# Fitting a helical minibinder to a cupin domain-containing protein

A surface that mixes hydrocarbon with polar groups sets a binder two tasks: to cover the nonpolar side chains closely, and to supply partners for polar groups that it takes away from water. The site considered here, on a cupin domain-containing protein from Pseudoalteromonas, is such a mixture, spread over helices, strands and loops. All structures and outcomes below are computed predictions, and real binding may differ.

Target sequence: MNSVFDHSKKNILVLPQSLYTMTDVVPLLHTENTGIFYKSLRHDLVDVEFYTNTPCLVYIESGQETITTSENKTHELHAGSAVFLPQGLNVHSDYVRTTSSLKAYLTFFDEDVISEFLSTYKVNKSQPSKIVRATSLLKIQCDDLVKTYFDSIQKLHKRTCNTAPLLKVKLLELLYLLAIYDKAIYQTLVQSKHTTYPPKRNITRLLNNPNTLKLTIKI

Starting binder sequence: SVREEMRMVSLTFRAVMKMAIPQIVAGLKSGSPEDIEDAKEIIESAIRFTENYVEIMEELERELQ

Folding the sequences together gives this model.
């Protein structure tokens, strides 16, 4: 009962809470309730259901992963691409091994970091002409800057450099990097402060599942 | 450690309850019979979830002895 596969059997994974105890996920830089995680899957893993309790960036380092939203929209992610998942999103993830194992970073942004980013990052308020829906995910095509960013997180992990102030600095750095690639990130974060809560059916499933709390014990 | 497990259970419990409470409030504010019934179902599920939380925490406390 120690891998993402073992935990995903008909359970909704509440992220990031469920990640702390999974053997195929490494918390690289983290506090007790948020952080930057590295997922390395070697086996097919289909129909993994998870729920974002905190806004999350999924960046694909190698392999590919398919994410399907509750509106049945499917998004294929390949190496070098990322998706920003607002708080309160219920998604299904599929990984079918091809030539490369899936390696991905999952980064969670708490309210303090988001608020600081929004207060310090200045955009021309005359720019936004489109309304970003609160439940919509945002796909972002990345380049070497993001790869280098996560390489530096791996180095910090190997040096056992893990403190809450350092995590905050790194989370802010990543938000600023994302803003270079996609101007929509600012509006997406503004909307995520007002995001709607999960559908009632999904809340009831979380509450009634006996494993929702047990995923965090005896591992 | 057992203490770390207790902390993680508490964090997960609070996270799920933070998601459930606004849905209950929204349903009650709506006032429609269907939305009120949905809110009641969420409340009953939350009570059972809380009972499960207490049971797990009591088990972990016994392991701490």
């Amino acid at each position: 009962m120690n891998s993402v596969f073992d935990h995903s059997k008909k359970n909704i994974l509440v992220l990031p809470q469920s990640l702390y105890t999974m053997t195929d996920v490494v918390p690289l830089l983290h506090t007790e309730n948020t952080g930057i995680f590295y997922k390395s899957l070697r086996h097919d893993l289909v129909d993994v259901e998870f729920y974002t309790n905190t806004p999350c960036l999924v960046y694909i380092e190698s392999g590919q992963e398919t994410i399907t939203t509750s509106e049945n929209k499917t998004h294929e992610l390949h190496a070098g691409s990322a998706v920003f998942l607002p708080q309160g999103l219920n998604v299904h993830s599929d990984y079918v091994r091809t030539t490369s194992s899936l390696k991905a970073y999952l980064t969670f942004f708490d309210e303090d970091v988001i608020s600081e980013f929004l207060s310090t990052y200045k955009v021309n308020k005359s720019q936004p002409s489109k309304i970003v829906r609160a439940t919509s995910l945002l796909k972002i095509q990345c380049d070497d800057l993001v790869k280098t960013y996560f390489d530096s997180i791996q180095k910090l992990h190997k040096r056992t450099c893990n403190t809450a102030p350092l995590l905050k600095v790194k989370l802010l750095e990543l938000l600023y990097l994302l803003a270079i690639y996609d101007k929509a990130i600012y509006q997406t974060l503004v909307q995520s402060k007002h995001t709607t809560y999960p559908p009632k059916r999904n809340i009831t499933r979380l509450l009634n599942n006996p494993n929702t709390l047990k995923l965090t014990i005896k591992i | 450690s057992v203490r770390e497990e207790m902390r993680m259970v508490s964090l997960t419990f609070r996270a799920v309850m933070k998601m459930a409470i606004p849905q209950i409030v929204a349903g009650l504010k709506s006032g429609s019979p269907e939305d009120i019934e949905d809110a009641k179902e969420i409340i009953e599920s939350a009570i059972r979830f809380t009972e499960n939380y207490v049971e797990i925490m009591e088990e972990l406390e016994r392991e701490l002895q």

The 65-residue binder meets the target with two helices. Helix 1 runs past target Tyr20, Tyr51 and Tyr197, helix 2 contacts target Lys200 and Asn208, and both touch target Leu207 and Leu213. Each variant is compared with the baseline, the best design up to that point. Changes are always the binder's, and residues numbered above 65 are always the target's.

## Helix 1 and its neighbours on helix 2

T12I/M19D/N52R is predicted to improve binding. Binder Met19 lay against target Tyr51 and Pro198, whereas Asp19 hydrogen-bonds to target Tyr51, Asn53 and Gln87, a cluster of donors well suited to a carboxylate. Binder Ile12 keeps the threonine's contact with Leu213 and adds target Val14 and Gln17. On helix 2, binder Arg52 reaches the backbone of Leu207 and rests against Pro210, where asparagine made little contact. Any of these could outweigh the lost salt bridge from binder Arg7 to target Glu32. All three changes enter the baseline.

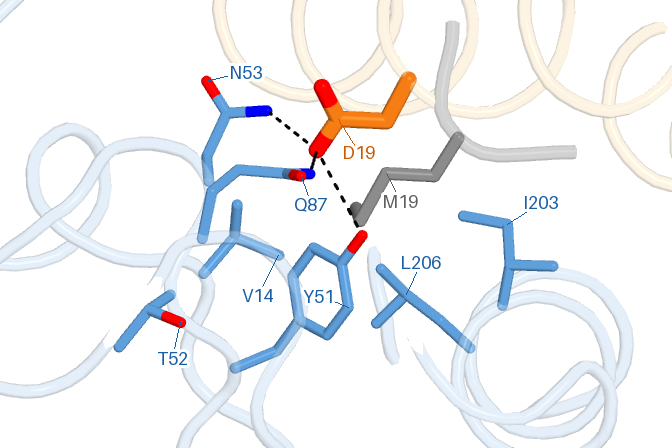
M19D near target Tyr51, Asn53 and Gln87, with the old side chain gray, the new one orange and target residues blue. Each close-up shows one of several predicted models, with close polar atoms joined by dashes; the text counts only contacts that most of the models share.

L11Y/A20I/Q23E ranks far worse, and the model cannot place the binder reliably, so only the old contacts offer clues. Binder Leu11 touched target Gln17 and Asn33, while binder Ala20 and Gln23 both met Ile203. Tyrosine and isoleucine may be too large for their places, and glutamate brings a charge beside a nonpolar side chain. The baseline stands.

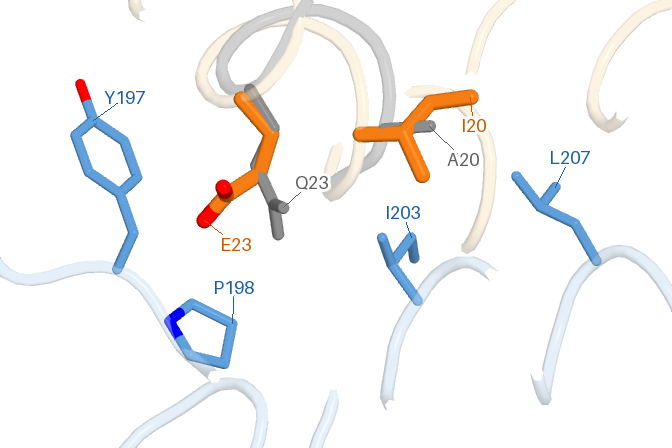
Q23E and A20I superimposed on the baseline pose, near target Tyr197, Pro198 and Ile203.

The model finds V16I/A26G/Y53S less likely to bind, and it is set aside. Binder Ile16 retains Leu207 but loses the valine's contact with Leu206. Binder Gly26 and Ser53 only graze Tyr197 and Leu213, which alanine and tyrosine respectively covered. Thinner nonpolar contact is a plausible cause, and glycine also tends to destabilize helices.

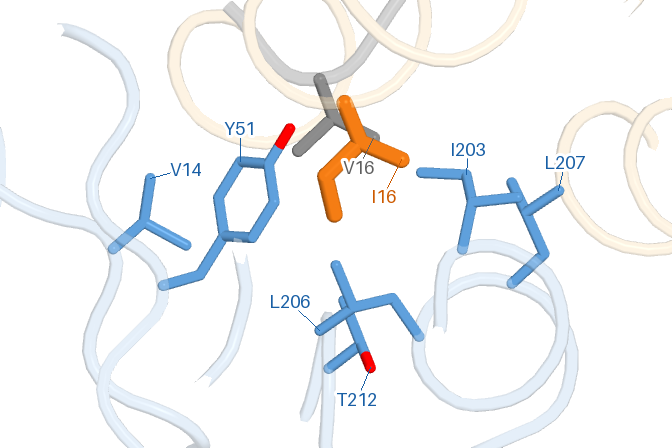
V16I among target Ile203, Leu206 and Leu207.

A15Q/A26M/F49L is predicted to be strongly deleterious, giving no dependable complex, and is dropped. Binder Ala15 sat against target Gln17, with its backbone hydrogen-bonded to target Asn53, so a longer side chain may not fit. Methionine likewise adds bulk beside Tyr197. Leucine at binder position 49 removes an aromatic ring that spanned Leu207, Thr212 and Leu213.

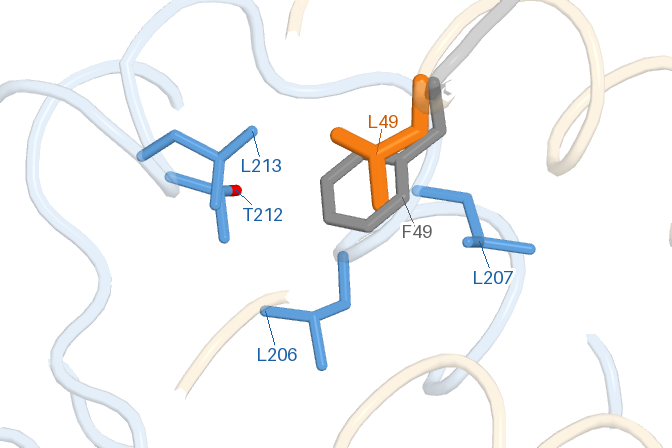
F49L overlaid on the baseline pose, beside target Leu207, Thr212 and Leu213.

## Around target Lys200 and the flanking contacts

Q23T/S45A/E63R ranks far better. Binder Thr23 keeps the glutamine's contact with Ile203 and trades Tyr197 for Lys200. Binder Ala45 stays against Leu207 but gives up the serine's hydrogen bond to Asn208. Alanine favors helices and suits a leucine neighbour, which may compensate. Binder position 63 has no lasting target contact as either glutamate or arginine. The contacts do not fully explain so large a gain, and all three changes are carried forward together.

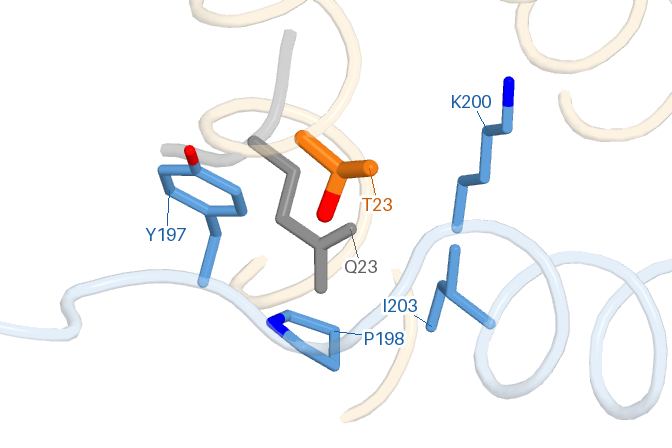
Q23T near target Tyr197, Lys200 and Ile203.

F13L/D38L/I56L is predicted to impair binding severely, leaving the binder's position uncertain. Binder Asp38 formed a salt bridge with Lys200, which leucine cannot replace. That loss is an obvious suspect, but the other changes also reshape the surface facing Leu213, which binder Ile56 contacted and Phe13 brushed. None is kept.

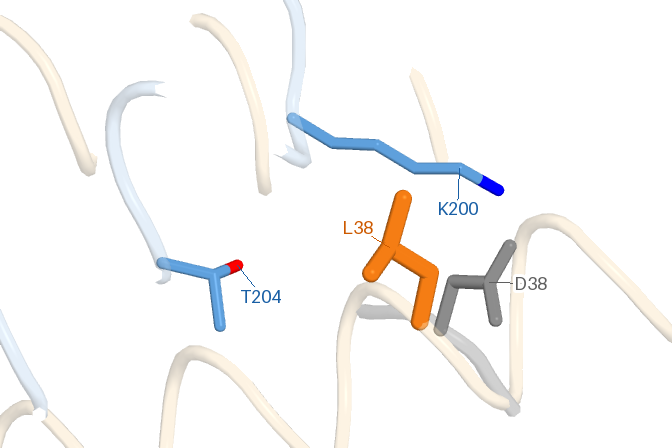
D38L superimposed on the baseline pose, near target Lys200 and Thr204.

E5R/A15P/Y53I is much less likely to bind, by the model, which finds no convincing arrangement for it. Proline at binder position 15 lacks an amide hydrogen and probably distorts helix 1 where it approaches target Asn53. The variant also reverses the charge of binder Glu5 beside Thr216 and removes the ring of binder Tyr53 from Leu213. The baseline is retained.

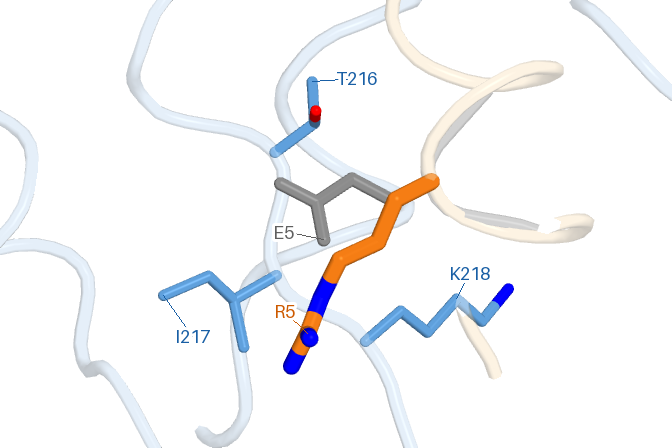
E5R overlaid on the baseline pose, near target Thr216, Ile217 and Lys218.

M8V/L11M/T23V is predicted to be neutral and is not adopted. Binder Val23, similar in shape to threonine, keeps Lys200 and Ile203 and adds Tyr197 and Pro198, so the hydroxyl appears dispensable. Binder Val8 loses the methionine's contact with target Tyr20, but Met11 picks up that ring. Binder Ala15 loses its contact with target Gln17 and its backbone hydrogen bond. Gains and losses may simply cancel.

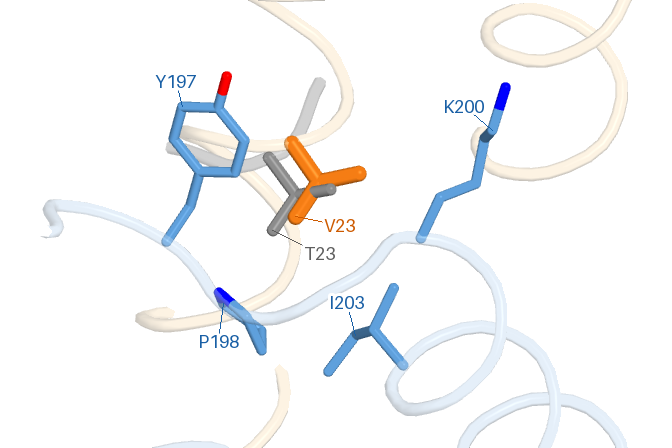
T23V among target Tyr197, Pro198, Lys200 and Ile203.

## The target's Tyr51 region and the loops

E5D/D19W/R52A ranks far worse and is discarded. Binder Trp19 hydrogen-bonds to target Asn53 and spreads across Thr196, Tyr197 and Pro198, but loses the aspartate's hydrogen bonds to target Tyr51 and Gln87. Binder Ala52 still touches Pro210 but cannot reach the Leu207 backbone, and Asp5 meets Ile217 in place of Thr216. Broader contact apparently does not repay the loss of matched polar partners.

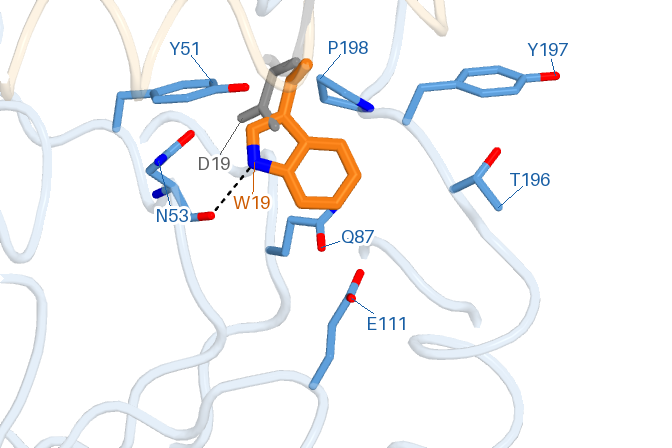
D19W near target Tyr51, Asn53, Gln87 and Tyr197.

For P22L/D35Y/F49L the prediction is strongly deleterious, with no trustworthy placement, so the baseline holds. Binder Pro22 lay at the fringe of Thr196 and Tyr197, and Asp35 at the fringe of Lys200. The ring of binder Phe49 had far more substantial contacts. Both variants carrying F49L fare badly, which suggests that the ring matters, although neither isolates it.

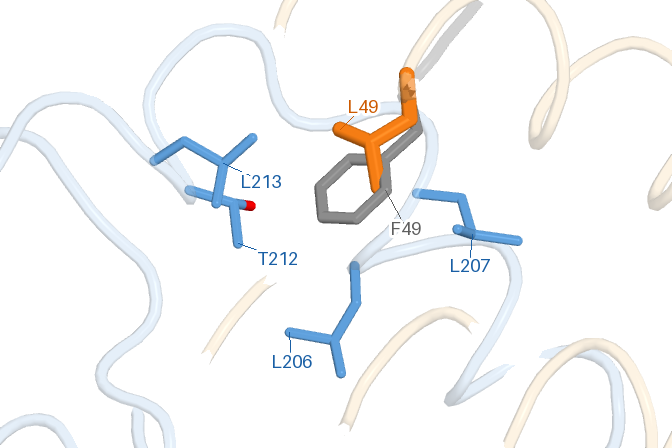
F49L superimposed on the baseline pose, near target Leu206, Leu207 and Leu213.

R7N/L11Q/P22V is predicted to impair binding and is not kept. Binder Gln11 only skims target Gln17 and Glu32, whereas leucine rested against target Gln17 and Asn33. Even polar neighbours can offer surface for a nonpolar side chain to cover. Binder Asn7 loses the arginine's faint contact with target Glu32, and the contact that Val22 gains with Tyr197 seems too little to compensate.

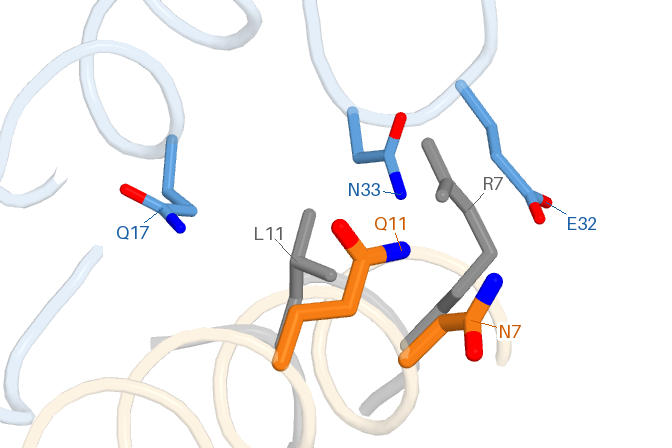
L11Q and R7N near target Gln17, Glu32 and Asn33.

I12T/T23R/R52N is far less likely to bind in the model and is rejected. Two changes restore starting residues: binder Thr12 loses target Val14, and Asn52 loses the hydrogen bond to the Leu207 backbone. Binder Arg23 bonds to the backbones of Ser70 and Arg201 but puts positive charge near Lys200, which is probably unfavorable. The binder settles differently, and its Met8 leaves target Tyr20 and Thr21.

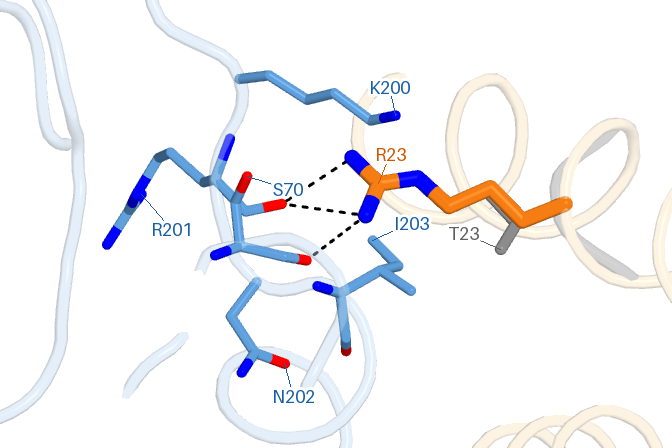
T23R near target Ser70, Lys200 and Arg201, with the earlier binder superimposed on the new pose.

## Target Leu207 and the start of helix 1

E5H/V16I/R48H ranks worse, leaving the baseline unchanged. Binder His48 loses the hydrogen bond that the longer arginine made to Asn208, and His5 moves from Thr216 to Leu215 and Ile217. Binder Ile16 this time keeps Leu206 and Leu207 and adds target Val14. Lost contact at position 16 therefore cannot explain both V16I results, and the accompanying changes may be responsible.

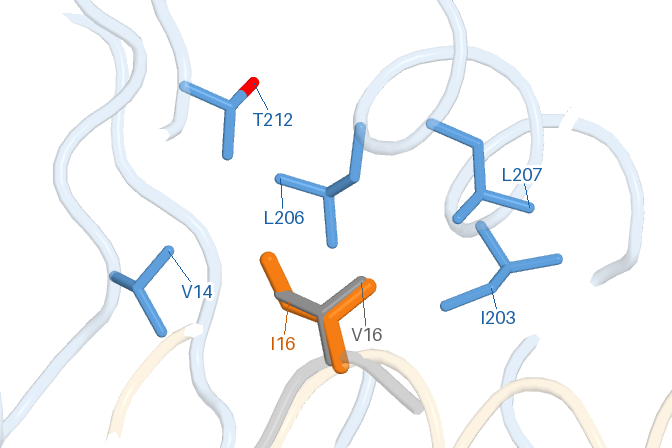
V16I among target Val14, Leu206 and Leu207.

The model rates E5V/R7T/A15Q strongly deleterious, and it goes no further. The binder is displaced: its Gln15 meets target Val4, where alanine met target Gln17 and Asn53, and its Met8 leaves target Tyr20 and Thr21. Binder Val5 now touches Ile219, while Thr7 has no persistent partner. As with the earlier A15Q variant, the result is consistent with limited room at position 15.

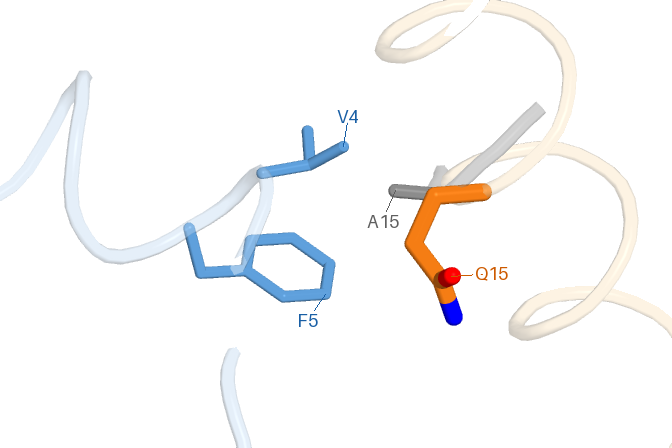
A15Q near target Val4 and Phe5, with the earlier binder overlaid on the new pose.

V9Q/I12M/V16M ranks far worse and is not adopted. Binder Gln9 gains a hydrogen bond to the Lys214 backbone, Met16 extends to Ile203 and Thr212, and Met12 exchanges target Val14 for Thr212. Yet binder Asp38 loses its salt bridge and Thr23 its contact with Lys200. The longer, flexible side chains may disturb the seating that compact, branched ones allow.

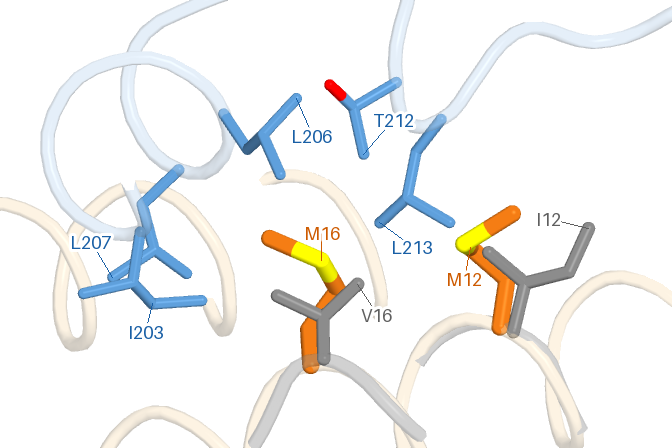
V16M and I12M near target Leu207, Thr212 and Leu213, with the earlier binder superimposed on the new pose.

## The interface as a whole

The best design combines T12I/M19D/N52R with Q23T/S45A/E63R. It ranks far better than the start, and its interface is predicted with confidence.

Final binder sequence: SVREEMRMVSLIFRAVMKDAIPTIVAGLKSGSPEDIEDAKEIIEAAIRFTERYVEIMEELERRLQ

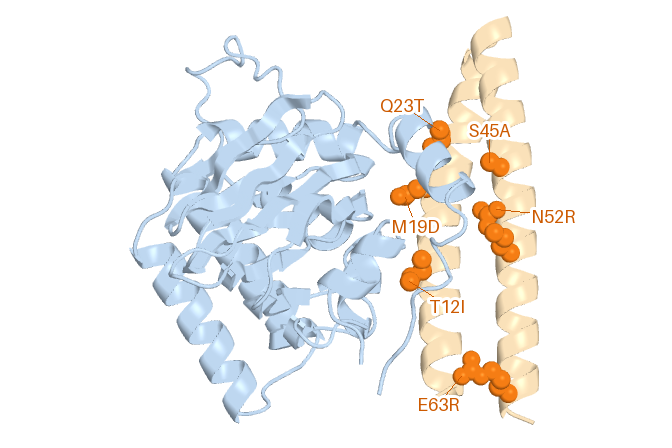
The final complex, with the target pale blue, the binder pale orange and side chains that differ from the start as orange spheres.

Because the changes came in groups, preferences at single positions remain inferences. The predictions favor a nonpolar core over target Val14, Leu206, Leu207 and Leu213, formed by branched side chains at binder positions 12, 16 and 56, aromatic rings at 49 and 53, and alanine at 45. They favor small residues at binder positions 15 and 20, threonine or valine at 23 beside Ile203, and nonpolar side chains at 8 and 11 toward target Gln17, Tyr20 and Thr21.

Around this core, the predictions favor matched polar partners: binder Asp19 for target Tyr51, Asn53 and Gln87, binder Asp38 for Lys200, and arginines at binder positions 48 and 52 for Asn208 and the Leu207 backbone. They disfavor proline or extra bulk at position 15, charge at 23, removal of the aromatic rings, and larger side chains that gain surface at the expense of these polar pairings.